User: My target is a putative transcriptional regulator from Bacillota, possibly just one domain: MMGQNVKKELGQIIKSKRIKKKFTQNKVACSINMSRNYLSDIENGRYMPSVETLAKIAKTLDIDLNFLVKNDGNTSI

My starting nanobody is: QVQLVETGGGLVQPGGSLRLSCTASGFTFSSSSVHWVRQAPGKGLEWLSGIFGPEGFIFYADSVKGRFTISRDNAKNTLYLQMNSLQPDDTAVYFCAKTPDDYGYPRLAYWGQGTQVTVSS

Modelled complex:
Amino acid sequence: MMGQNVKKELGQIIKSKRIKKKFTQNKVACSINMSRNYLSDIENGRYMPSVETLAKIAKTLDIDLNFLVKNDGNTSI
Amino acid sequence: QVQLVETGGGLVQPGGSLRLSCTASGFTFSSSSVHWVRQAPGKGLEWLSGIFGPEGFIFYADSVKGRFTISRDNAKNTLYLQMNSLQPDDTAVYFCAKTPDDYGYPRLAYWGQGTQVTVSS
């Protein structure tokens, strides 16, 4: 249940950035050789991509990865 | 077990350069995604850069793009951060970190102890 928040957060970031760049799901999915349905599942928080897949998406959409250091509580080491 | 050990921090004048190293053990370094993160005094964690997976995709935060260069040497299990044009607001503890191999949590979970970088005029 707690992993659903992380997937939803990631999906919202990806979707928001894609829309700001005025890219379709199909355009982005084709550029990184994935299906549009798979990208839709990621954007809607149904799947968690691998870190490598996430990096490809972030490269295409110019997404910073500061969410990697965020969690549900304090992440100070 | 995973270990990450940062070295190379120190005191440098504004405009100067410094290279950080992170020696890794306890995991397959060449196929992992490894990152640099910093924490300035009184501030939260700021992700800076990462090398992703065996393909080695590289990403930078806008705040350091053009000034910092990440690289790795898989034979030495070592991640590097070359920092140029340093300014006082780059003063921070710099950490080497990695995500778990479990894709259910895309958060940095393994951390080194950090190395202090101080940029002072």
């Amino acid at each position: 249940m707690m992993g659903q928040n992380v997937k939803k957060e990631l999906g919202q970031i990806i979707k928001s950035k894609r829309i700001k760049k005025k890219f379709t799901q199909n355009k982005v999915a084709c550029s990184i050789n994935m299906s549009r349905n798979y990208l839709s599942d990621i954007e809607n928080g149904r799947y968690m991509p691998s870190v490598e897949t996430l990096a490809k998406i972030a490269k295409t959409l110019d997404i910073d990865l500061n969410f990697l250091v965020k969690n549900d509580g304090n992440t100070s080491i | 077990q995973v270990q990450l050990v940062e070295t190379g921090g120190g005191l440098v004048q504004p405009g100067g350069s410094l290279r950080l190293s992170c020696t890794a053990s306890g995991f397959t370094f060449s196929s992992s995604s490894v990152h640099w993160v910093r924490q300035a005094p009184g501030k939260g964690l700021e992700w800076l850069s990462g090398i992703f997976g065996p393909e080695g995709f590289i990403f930078y935060a806008d705040s350091v793009k053009g000034r910092f260069t990440i690289s790795r040497d898989n034979a030495k299990n070592t991640l590097y951060l070359q920092m140029n044009s340093l300014q006082p607001d780059d003063t921070a503890v710099y950490f080497c970190a990695k995500t778990p191999d479990d894709y259910g949590y895309p958060r940095l979970a393994y951390w080194g102890q950090g190395t202090q970088v101080t940029v002072s005029s």

How does it sit?

Reply: With each chain numbered sequentially, the binder's CDR2 residues F52, F57 and F59 cover the target helix around V51 to K59. CDR3 reaches target M48, F67, L68 and K70, while framework residues meet target L65, N66, V69 and I77. These structures, and every verdict on binding, are computed rather than measured.

User: Binder F57 touches target E52 and K56, T99 and Y103 graze target V51, and R107 hydrogen-bonds to the target backbone at F67 and K70. True or false: F57P/T99A/Y103N/R107L would boost affinity.

Reply: True, predicted affinity goes up, and this becomes the parent. The pose shifts: L107 lies against target F67 and L68, and binder G104 gains a backbone hydrogen bond with target V51. P57, A99 and N103 make little contact. Hydrophobic burial may help, but this variant alone singles out no edit.

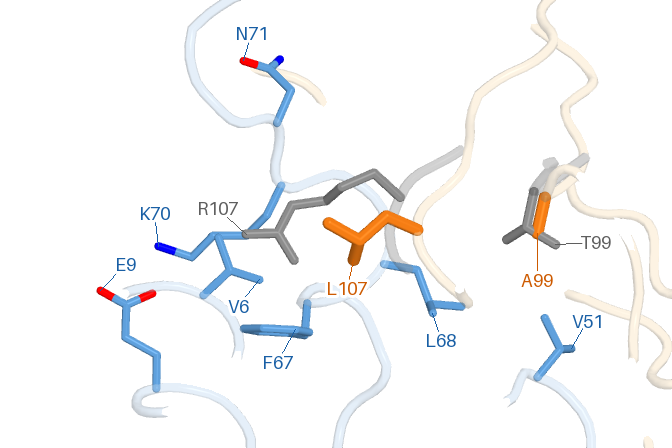
R107L and T99A near target V51, F67, L68 and K70, with old side chains gray, new ones orange and target residues blue. The close-ups each come from a single predicted structure, whose polar contacts are dashed; the text goes by what most predictions agree on, which may be fewer bonds.

User: Binder F52 and F59 share target L65, Y105 touches target M2 and M48, and L108 holds target L68. Is F52M/F59L/Y105F/L108V a stronger binder?

Reply: No, it's predicted to be far weaker. No reliable pose emerges, though losing both CDR2 rings is a plausible cause.

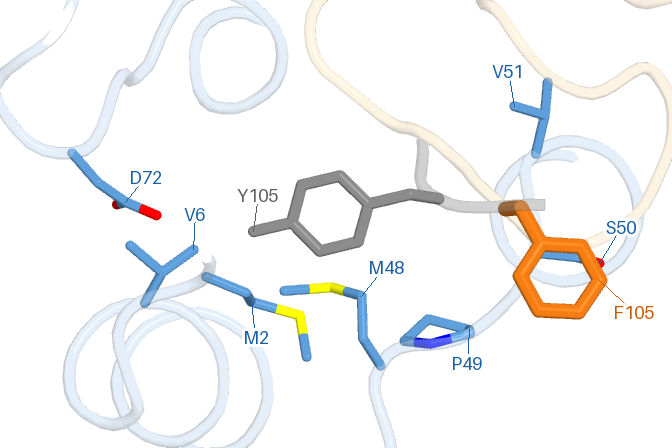
Y105F, overlaid on the parent's pose, near target M2 and M48.

User: Binder V34, in CDR1, has no lasting target contact. Should I expect V34I to leave binding intact, or change it?

Reply: Expect it intact; the parent stays. I34 makes no steady contact either, and binder Y105 and L107 reach target D72 without evident benefit.

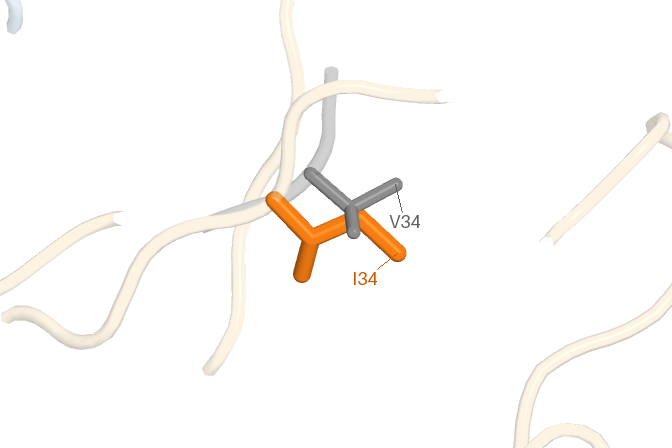
V34I, with no target residue close enough to draw.

User: Binder Y105 touches target M2 and M48, and P106 rests against target M48, V51 and L54. True or false: Y105N/P106F would boost affinity.

Reply: False; modelled affinity goes down. N105 only brushes target V6, while F106 reaches target V6, L10, M48, F67 and L68. The pose shifts and binder G104 loses its hydrogen bond, suggesting that the ring displaces CDR3.

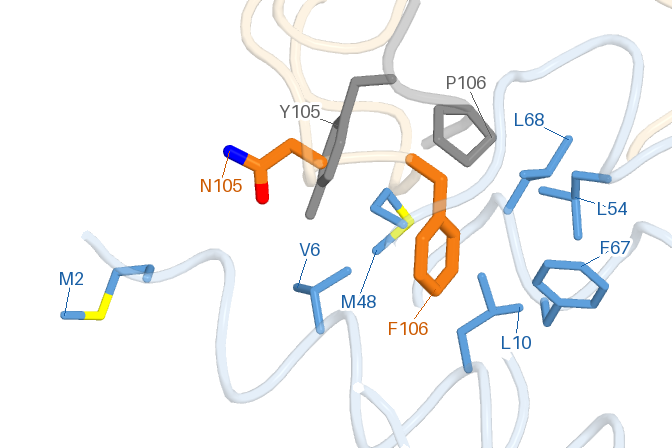
Y105N/P106F among target V6, L10, M48 and F67.

User: Binder L107 lies against target F67 and L68. Is the L107R variant a stronger binder?

Reply: No, it's computed to be weaker. Arginine forms a salt bridge with target E9, but the pose moves and CDR3 loses contacts with target M48 and V51. This reversal isolates leucine's value, probably as a better match for a nonpolar patch.

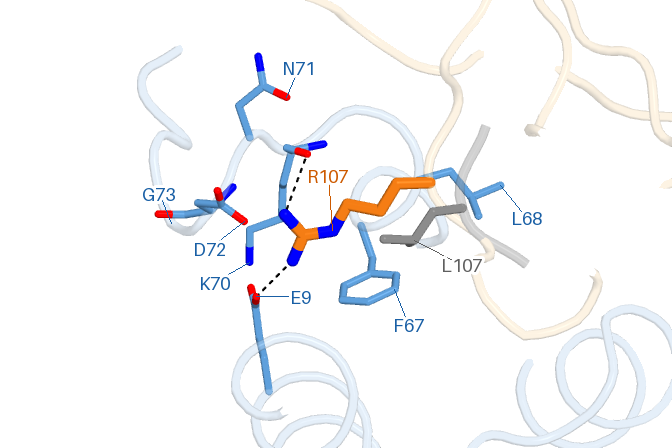
L107R near target E9, F67, L68 and K70.

User: Binder P106 meets target M48, V51 and L54. Should I expect P106T to preserve binding, or change it?

Reply: Change it, for the worse, by prediction. Threonine keeps those partners, but binder G104 loses its hydrogen bond and Y105 leaves target M48. Proline's rigid ring may hold its neighbours in place.

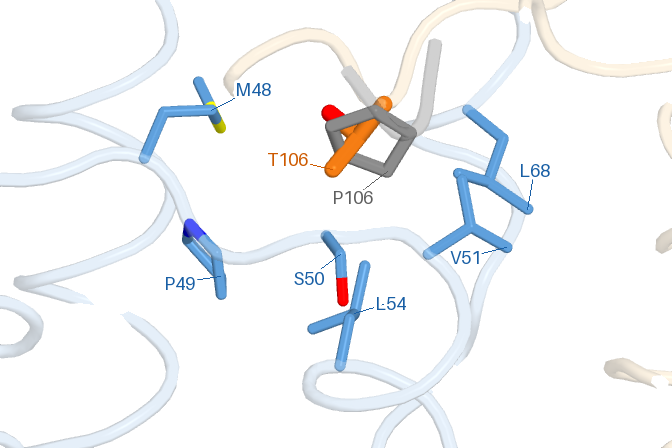
P106T beside target M48, V51 and L54.

User: Binder S33 grazes target V51, F52 and F59 cover that helix, and L108 holds target L68. True or false: S33Y/F52M/F59D/L108I would boost affinity.

Reply: False; predicted affinity falls sharply, with no dependable pose. Stripping CDR2 of its rings and putting a charge near target L65 could be responsible, but the edits cannot be separated.

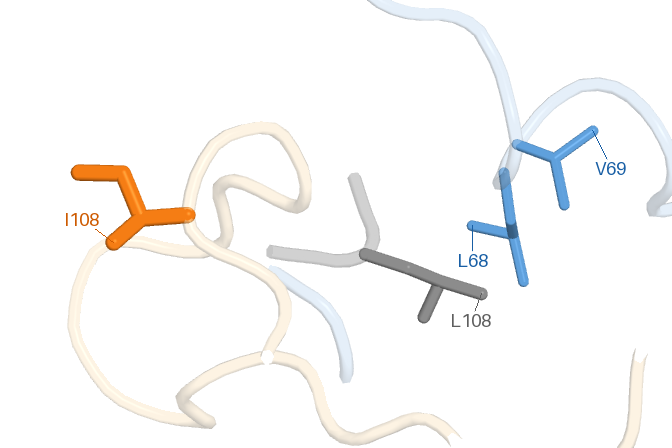
L108I, overlaid on the parent's pose, beside target L68 and V69.

User: Returning to binder P106, against target M48, V51 and L54, is P106W a stronger binder?

Reply: No, it's predicted to be weaker, and its placement is uncertain. Tryptophan may be too bulky, and it also removes proline's backbone restraint.

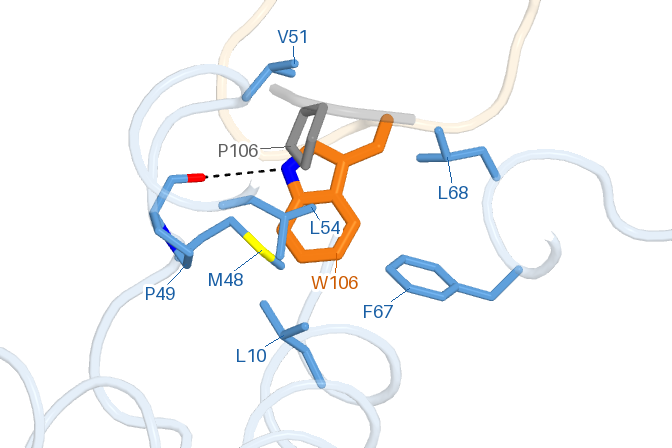
P106W near target M48, V51, L54 and F67.

User: Neither V34 nor E55 of the parent steadily touches the target. Should I expect V34I/E55R to leave binding intact, or change it?

Reply: Expect a change for the better, making this the parent. Neither new residue makes steady contact, but binder P57 now meets target A55. Since V34I alone is neutral, E55R or the pairing probably matters. Binder E55 sits near target E52 in the starting design, so reversing its charge may ease repulsion.

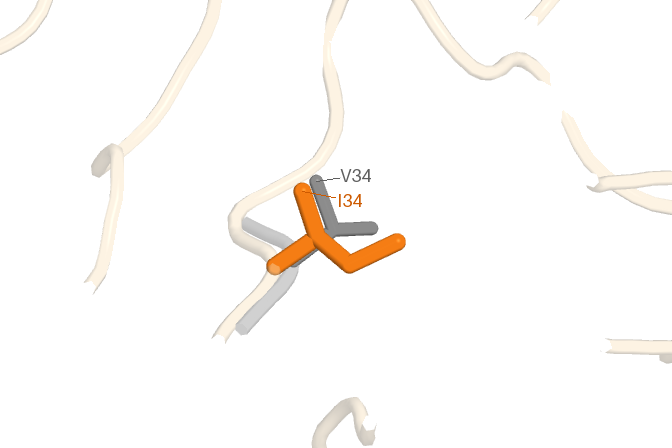
V34I, with no target residue near enough to show.

User: Binder G53 has no steady contact, G104 hydrogen-bonds to target V51, Y105 meets target M48 and D72, and P106 touches target M48, V51 and L54. True or false: G53D/G104H/Y105S/P106F would boost affinity.

Reply: False; computed affinity drops steeply, and no trustworthy pose remains. Losing P106 fits the earlier setbacks, though any of these edits could contribute.

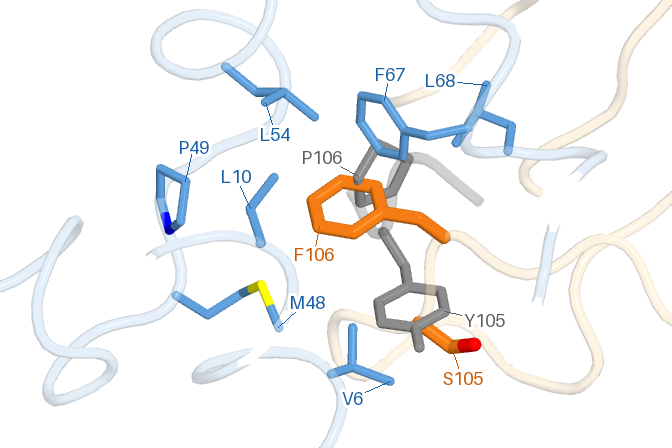
Y105S and P106F near target V6, M48, L54 and F67.

User: Binder G104 has that backbone bond to target V51. Is the G104L variant a stronger binder?

Reply: Yes, it's predicted to be stronger, and becomes the parent. L104 gives up the bond and only skims target P49 and S50. However, binder S33 now presses on target V51, and binder W47 and F52 reach target L68. The gain seems indirect, perhaps from a less flexible loop seating the binder better.

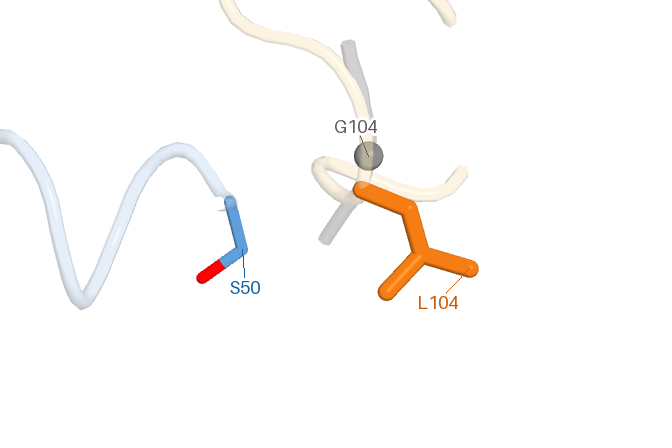
G104L beside target S50.

User: Binder L107 now nestles among target V6, M48, F67 and L68. Should I expect L107V to preserve binding, or change it?

Reply: Change it, much for the worse, in the prediction. Valine merely brushes target V6 and L68, and binder N103 loses its hold on target V51. Being hydrophobic is apparently insufficient without leucine's reach.

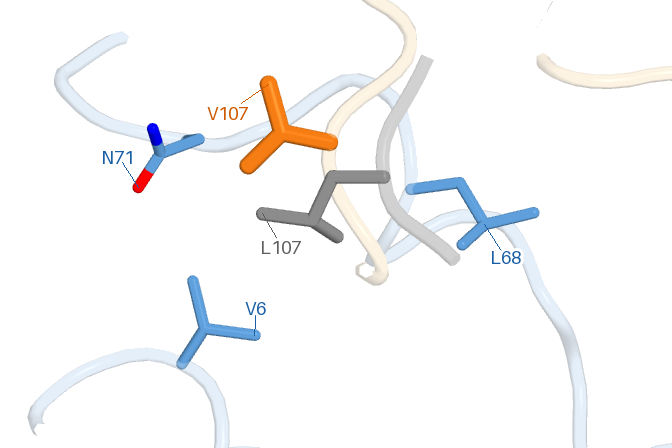
L107V near target V6, L68 and N71, with the parent overlaid on the new pose.

User: Binder N103 touches target V51, and their backbones share a hydrogen bond. True or false: N103D would boost affinity.

Reply: False; modelled affinity goes far down. D103 has no steady contact, and binder S33 and P106 also lose target V51. The shape hardly changes, so the likely cost is negative charge beside a nonpolar residue and near target E52.

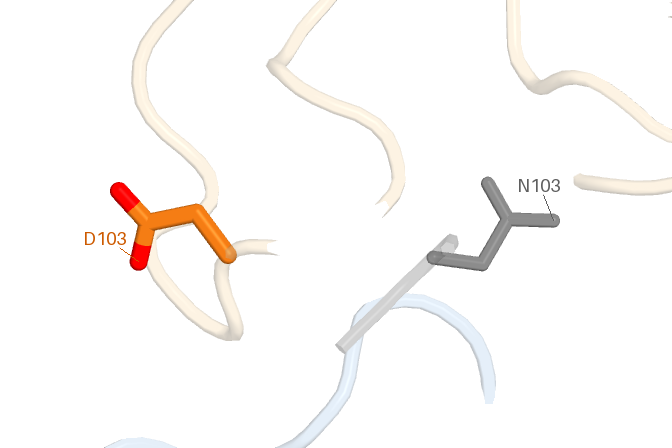
N103D, with the parent overlaid on the new pose and no target residue close enough to draw.

User: Binder N103 holds target V51, L104 skims target P49 and S50, and Y105 and L107 share target M48. Is N103G/L104G/Y105F/L107R a stronger binder?

Reply: No, it's predicted to be much weaker, without a credible pose. It undoes two favorable leucine edits, and adjacent glycines may loosen CDR3, but the blame cannot be apportioned.

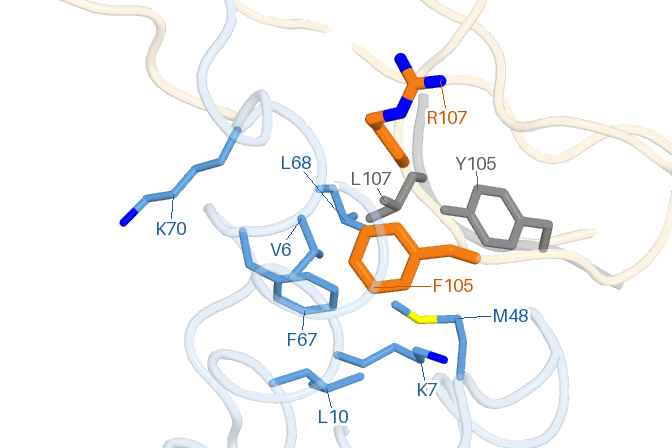
Y105F and L107R, overlaid on the parent's pose, near target V6, M48, F67 and L68.

User: Binder P57 rests on target A55. Should I expect P57Y to leave binding intact, or change it?

Reply: Expect a large change for the worse. Tyrosine touches target E52 instead, while binder F52 loses target L68 and binder F59 loses target A58. A large ring in place of compact proline may unseat CDR2.

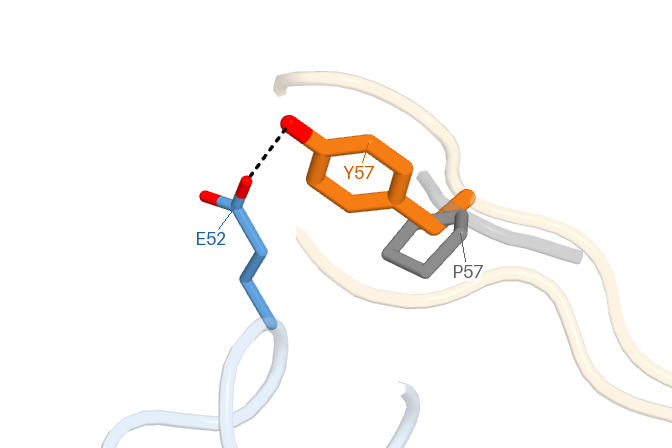
P57Y beside target E52, with the parent overlaid on the new pose.

User: Binder F52 contacts target V51, L54, A55, L65 and L68. True or false: F52L would boost affinity.

Reply: False; predicted affinity falls heavily. Leucine keeps target V51, A55 and L65 but misses L54 and L68, and binder L108 loses its backbone bond to target L68. Phenylalanine's broad ring probably fills space that leucine cannot.

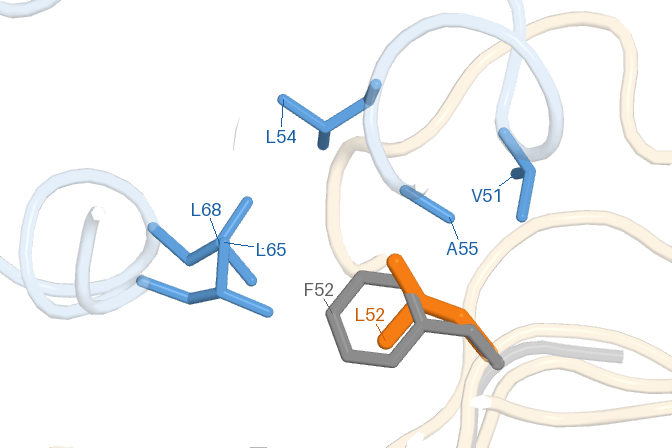
F52L among target V51, L54, A55, L65 and L68.

User: Which design comes out best overall?

Reply: The one carrying V34I/E55R/F57P/T99A/Y103N/G104L/R107L. It is predicted to bind far better than the start, with moderate confidence in its interface. Its sequence is: QVQLVETGGGLVQPGGSLRLSCTASGFTFSSSSIHWVRQAPGKGLEWLSGIFGPRGPIFYADSVKGRFTISRDNAKNTLYLQMNSLQPDDTAVYFCAKAPDDNLYPLLAYWGQGTQVTVSS

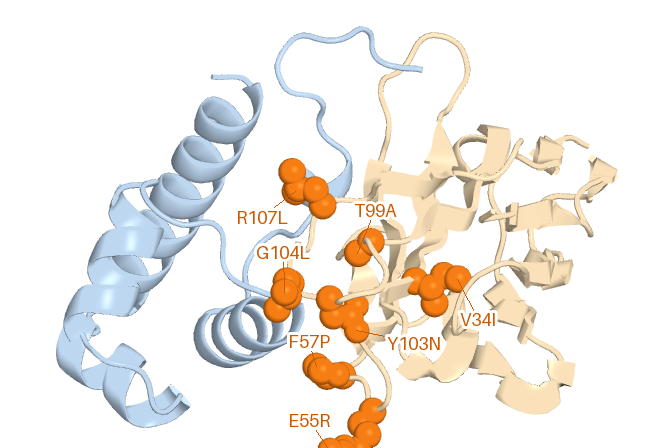
The whole final complex, with the target pale blue, the binder pale orange and side chains that differ from the start as orange spheres.

User: What does this target want from a binder?

Reply: The predictions favor closely fitted hydrophobic side chains over target M48, V51, L54, L65, F67 and L68. On the binder, that means an aromatic ring at 52, leucine's length at 107, and compact prolines at 57 and 106. Neutral N103 and L108 make backbone hydrogen bonds to target V51 and L68, respectively. Binder L104, and probably R55, help indirectly.

Binder F59 and the framework around W47 complete the interface, although neither is varied alone. The predictions discourage shrinking binder residues 52 or 107, placing large rings at 57 or 106, and introducing aspartate at 103 or arginine at 107, even when that arginine offers a salt bridge.